# Side-chain swaps in a minibinder against an anti-sigma factor

The target is an anti-sigma regulatory factor, a serine/threonine protein kinase from Pseudodesulfovibrio.

Target sequence: MAKEADMPGISLSIPSRADAVRWACLAIRGLLQGVTLDDEEKYHVELAVSEAATNSLRHAYNGEPGHEIGLRVSIDREKVVVEIVDTGRSLDPCLLECACLPPETEARQDSGGRGLFLIREVMDEVRVGRVDGRNVLRMTKSHKGLK

Starting binder sequence: SIIPFKGGIVIRAEASSKELALALIEGLKEKAKNFTIISPEDSEGAKPDPDYLVQAFIDKDGNLLTYIKD

All structures and binding outcomes here are computed predictions, and none has been measured.

## Variant 1

What's the verdict on the binder swaps I9→V, L20→E and L28→I?

Result: Unfavourable, with much weaker predicted binding. The starting design remains the incumbent, the best so far.

In the binder's first strand, the shorter V9 keeps target P15 and A20 but loses D19. In its first helix, E20 trades target P8 and G9 for I10, while I28 still meets target W23 and A27. Placing a charge against nonpolar I10 may be costly, but no swap is tested alone.

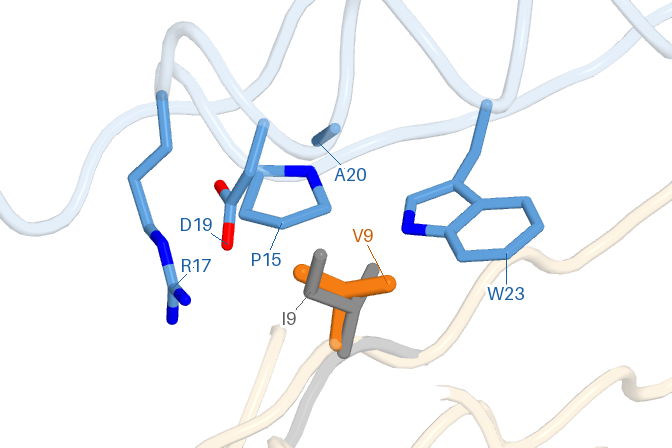
I9→V near target P15, D19 and A20, with the old side chain gray, the new one orange and target residues blue. Here and below, any dashes link polar atoms that lie close in one sampled model; a bond that most other predictions lack is treated as absent in the text.

## Variant 2

Do R12→L, L20→R and A23→R make this a better binder?

Result: No, a far worse one in the prediction. The incumbent stays.

In the incumbent, strand residue R12 forms a salt bridge with target E68, while helix residues L20 and A23 cover target P8, G9 and L31. The variant cannot be placed reliably on the target. Losing an ion pair and bringing long, charged arginines to a nonpolar patch could both contribute.

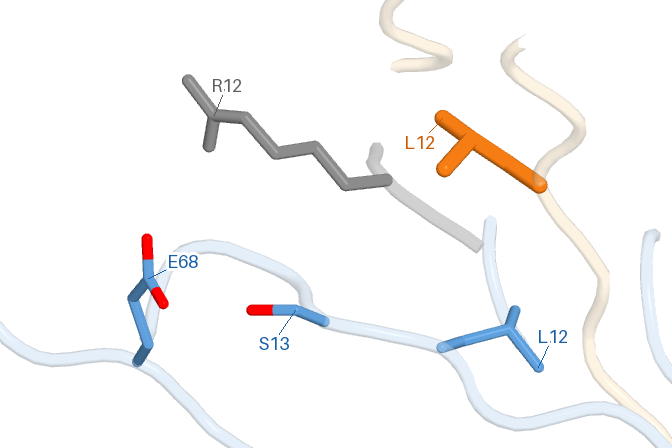
R12→L near target L12, S13 and E68, with the variant overlaid on the incumbent's pose.

## Variant 3

Is the G62→I variant worth synthesizing for tighter binding?

Result: No, it is predicted to bind worse and is dropped.

G62, in the binder's fourth strand, only grazes target W23. Isoleucine rests against that ring, and binder I9 and I11 gain contacts, though binder L24 loses target L12. The contacts do not readily explain the decline; perhaps the backbone here needs glycine's flexibility.

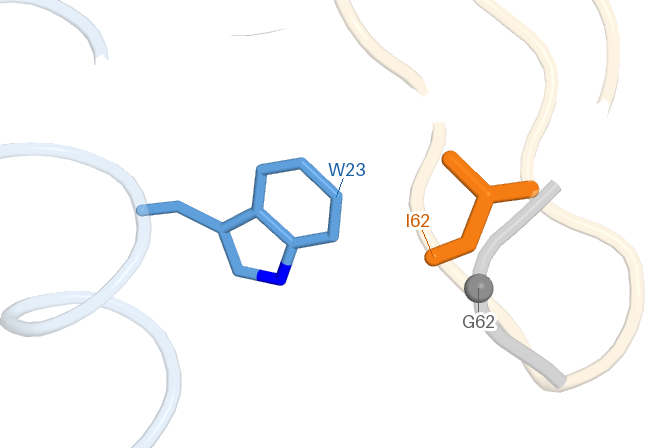
G62→I beside target W23.

## Variant 4

What's the verdict on A13→T, S16→L and L28→K?

Result: Unfavourable. Modelled binding is far weaker, so the incumbent holds.

Beforehand, binder A13 touches target I10 and L12, loop residue S16 hydrogen-bonds to target G9, and binder L28 lies against target W23 and A27. Afterwards, no dependable binding arrangement emerges. Leucine has no hydroxyl for hydrogen bonding, and threonine and lysine add polarity at nonpolar contacts, so any of the swaps could be responsible.

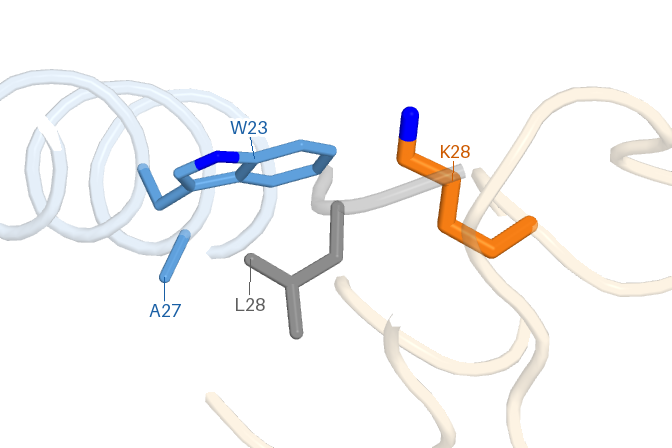
L28→K near target W23 and A27, with the variant superimposed on the incumbent's pose.

## Variant 5

Does A32→W make this a better binder?

Result: No, it is predicted to be much worse and is discarded.

A32 sits in a binder loop, just brushing target W23. With tryptophan there, the binder's position becomes uncertain. A second large ring may simply not fit beside the target's own.

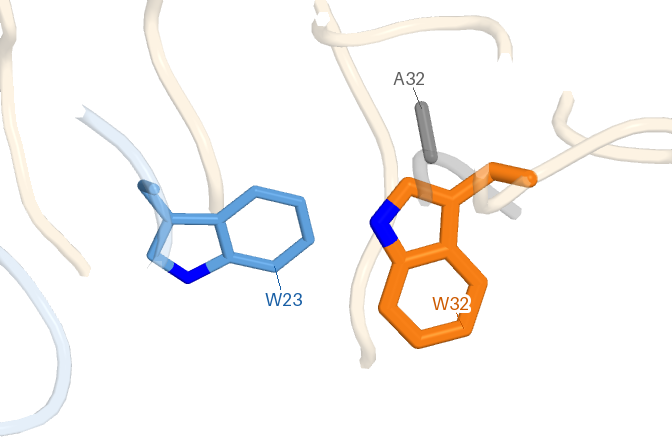
A32→W beside target W23.

## Variant 6

Is the variant with I9→F, K29→R and D51→E worth making for tighter binding?

Result: Probably not; predicted binding looks unchanged, and the incumbent stays.

The aromatic F9 keeps target P15, D19 and A20 and also reaches R17 and W23. Binder positions 29, in the helix, and 51, in a loop, have no lasting contact with the target before or after. The broader coverage brings no evident benefit in this combination.

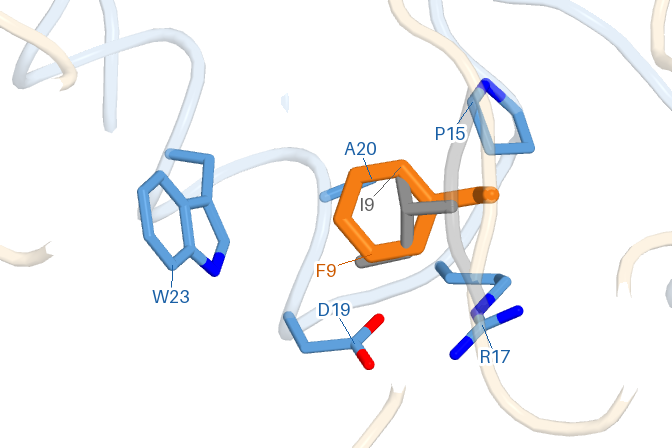
I9→F among target P15, R17, D19, A20 and W23.

## Variant 7

What's the verdict on E30→I, D51→F and I58→T?

Result: Neutral. Computed binding is about the same, and the swaps are not kept.

Helix position 30 loses its salt bridge to target R29, third-strand position 58 loses target W23, and position 51 stays out of the interface. Binder I9 also sheds contacts. Binder I11 and L64 now meet target W23, which may compensate.

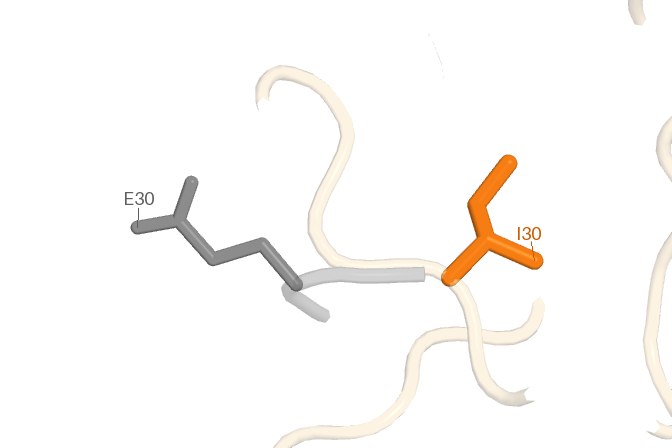
E30→I, with the earlier binder overlaid on the new pose and no target residue near enough to draw.

## Variant 8

Does E14→Y make this a better binder?

Result: No, it is essentially no different in the prediction, so E14 stays.

Both residues hydrogen-bond to target S11, backbone to backbone. This strand-to-strand pairing does not use the side chain, which probably explains why an acid and an aromatic serve about equally.

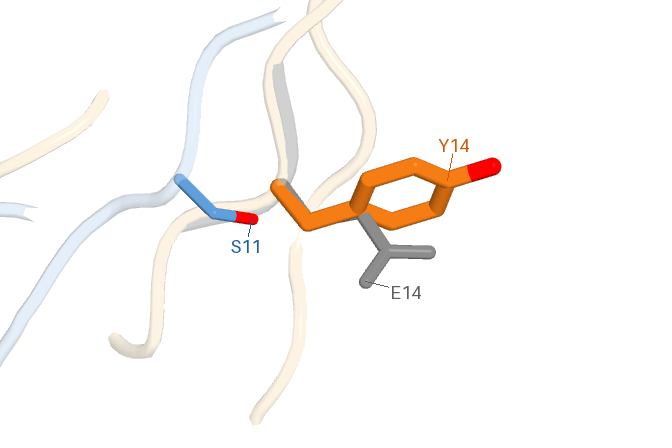
E14→Y beside target S11.

## Variant 9

Is the A13→V variant worth synthesizing if the goal is tighter binding?

Result: Yes, likely worth it. Predicted binding improves, and this becomes the incumbent.

A13, in the first strand, touches target I10 and L12; valine keeps only I10. Binder I11 picks up target L12, binder I2 gains target E68, and binder I9 trades target D19 for W23. Branched at its beta carbon, valine favours strand geometry, so it may steady the pairing and help other side chains settle.

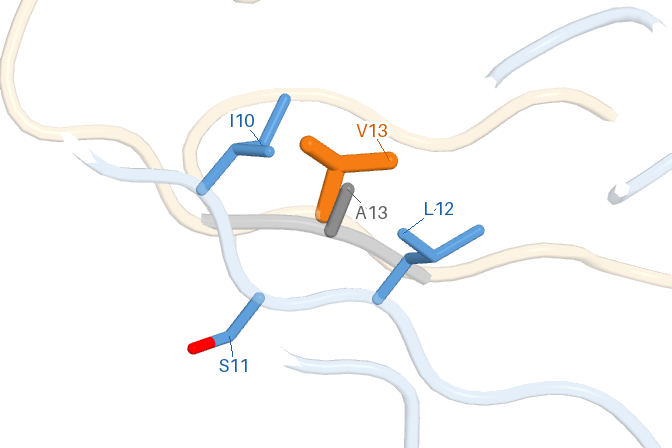
A13→V near target I10, S11 and L12.

## Variant 10

What's the verdict on G27→F?

Result: Unfavourable, with a large drop in predicted binding. G27 is retained.

This helix glycine only skims target L26 and G30. Phenylalanine presses against both and against target R29, while binder A23 loses target L31 and binder E30 loses its salt bridge. The rigid ring may wedge apart two closely approaching helices.

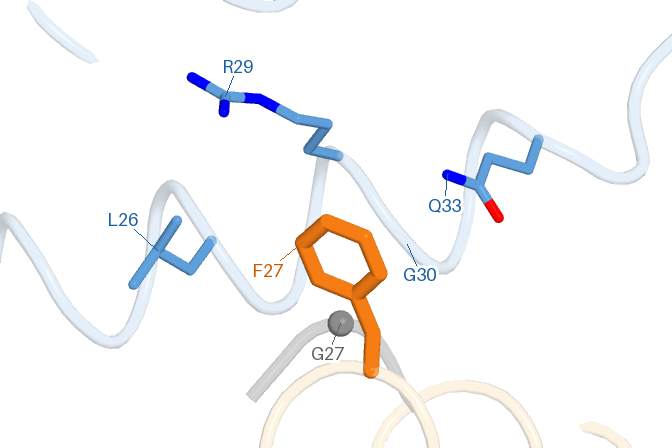
G27→F facing target L26, R29, G30 and Q33.

## Variant 11

Does I2→M make this a better binder?

Result: No, modelled binding is about the same, and I2 stays.

In the binder's N-terminal loop, I2 contacts target P15 and E68. The longer methionine also reaches target S13 and I14. The cost of ordering a flexible side chain may cancel that added contact.

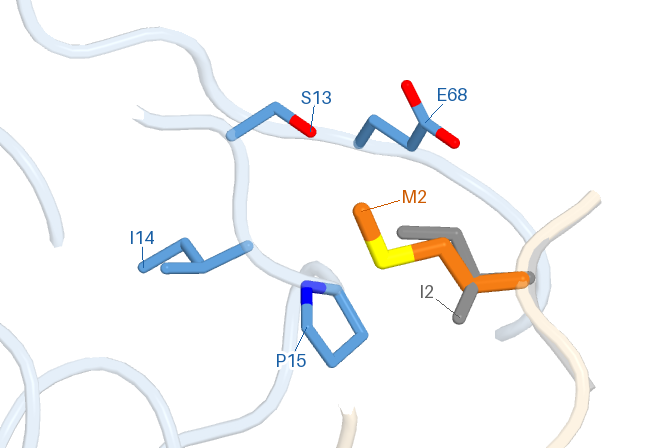
I2→M near target S13, I14, P15 and E68.

## Variant 12

Is the I11→L variant worth making for tighter binding?

Result: No, it is expected to bind worse, so the incumbent stands.

Strand residue I11 lies against target L12 and I14, whereas leucine reaches only I14. The two side chains are the same size, so shape is the likely cause: isoleucine's beta branch may suit both the strand and this surface.

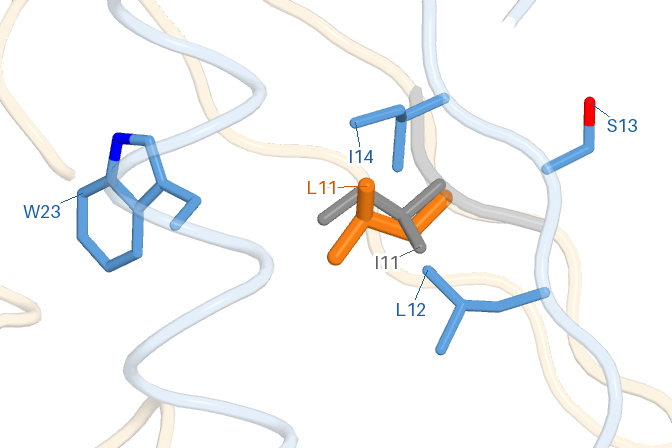
I11→L near target L12, S13, I14 and W23.

## Variant 13

What's the verdict on E14→V, G27→I and L28→F?

Result: Neutral. Predicted binding hardly moves, and none is carried forward.

V14 preserves the backbone bond to target S11, I27 makes fuller contact with target L26 and G30, and F28 retains target W23 and A27. Binder A23's contact with target L31 and binder E30's salt bridge disappear, as with G27→F, so those losses alone seem not to explain that decline. Position 27 can accept more than glycine, at least alongside these swaps.

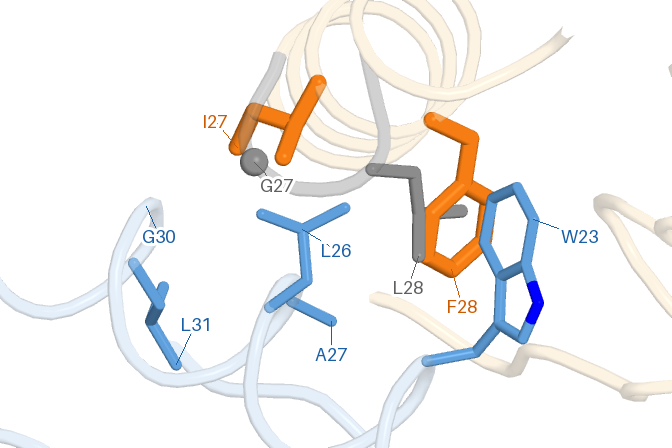
L28→F and G27→I facing target W23, L26, A27, G30 and L31.

## Variant 14

Does I9→F alone make the incumbent a better binder?

Result: No, it is predicted to be about the same. I9 stays.

The ring adds target R17 and D19 to isoleucine's contacts with P15, A20 and W23. These additions are charged residues, which may offer little nonpolar surface to bury.

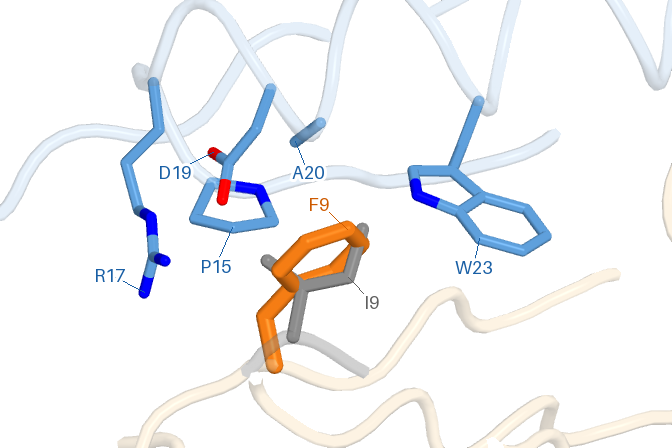
I9→F beside target P15, R17, D19, A20 and W23.

## Variant 15

Is the variant with I9→F, R12→P and E30→W worth synthesizing for tighter binding?

Result: Yes, likely so. Computed binding improves, and all three swaps enter the incumbent.

F9 adds target R17. Binder R12, already without its salt bridge in the incumbent, gives way to a proline that keeps the backbone bond to target S13, presumably through its carbonyl. W30 gives up the salt bridge to target R29 and only brushes that residue. Binder S1 and I2 gain backbone hydrogen bonds to target E68, and binder A32 settles against target W23.

Since I9→F alone is neutral, the gain probably involves the other swaps. Proline may stiffen the strand, but its effect is not isolated.

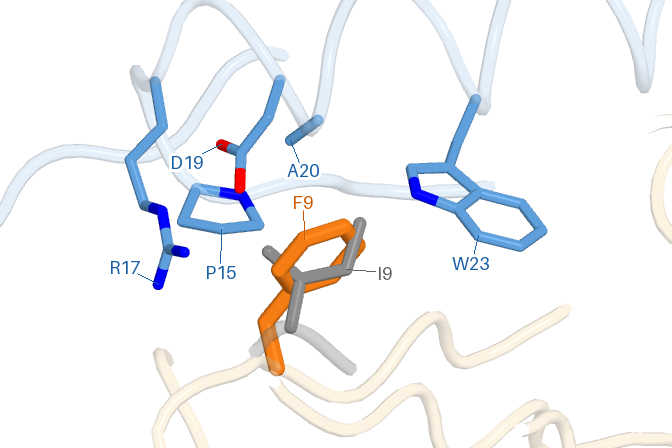
I9→F with target P15, R17, D19, A20 and W23.

## Variant 16

What's the verdict on I11→E, L20→I and A23→L?

Result: Unfavourable, with far weaker binding predicted. The incumbent holds.

In the incumbent, I11 covers target L12 and I14, L20 meets target P8, G9 and L31, and A23 also touches target L31. The variant has no trustworthy placement. Burying glutamate among hydrophobic residues is a plausible cause, though the helix swaps could also crowd target L31.

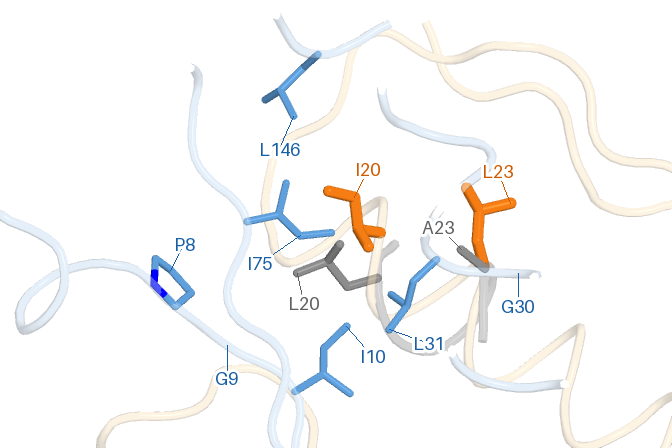
L20→I and A23→L near target P8, G9, I10, G30 and L31.

## Variant 17

Does A15→W make this a better binder?

Result: No, it is modelled as far worse, and A15 stays.

At the end of the first strand, both residues touch target I10. Binder S17 gains target P8, but binder S1 loses its bond to target E68, and binder I2 shifts from target G66 and H67 towards S13 and I14. Bulk at one end of the strand may disturb the fit at the other.

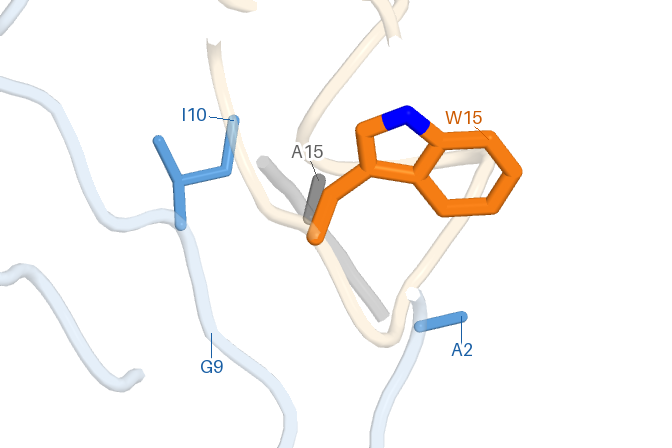
A15→W near target A2, G9 and I10.

## What this target wants

The best design overall carries A13→V, I9→F, R12→P and E30→W, and is predicted to bind far better than the start.

Final sequence: SIIPFKGGFVIPVEASSKELALALIEGLKWKAKNFTIISPEDSEGAKPDPDYLVQAFIDKDGNLLTYIKD

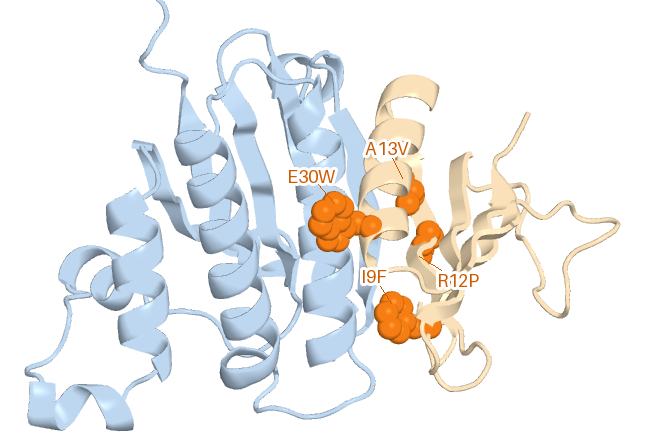
The final complex, with the target pale blue, the binder pale orange and side chains that differ from the start as orange spheres.

The predictions favour a binder strand paired with the target's, using backbone bonds from binder positions 12, 14 and 16 to target S13, S11 and G9. Position 14 tolerates varied side chains. The face against target I10, L12 and I14 appears more selective, preferring isoleucine at binder position 11, valine at 13 and alanine over tryptophan at 15. Binder position 9 accepts isoleucine or phenylalanine, and F9, P12 and W30 are favoured as a set.

They also favour a nonpolar binder helix face: L20 and A23 by target L31, L24 on target I10, L12 and A27, and L28 on target W23 and A27. The starting salt bridges appear dispensable.

The predictions argue against tryptophan at binder positions 15 and 32, phenylalanine at 27 and isoleucine at 62. Charges at binder positions 11, 20, 23 and 28 also look risky, although each appears only alongside other swaps. Added contact is no guarantee of better predicted binding, and side-chain shape seems to matter more.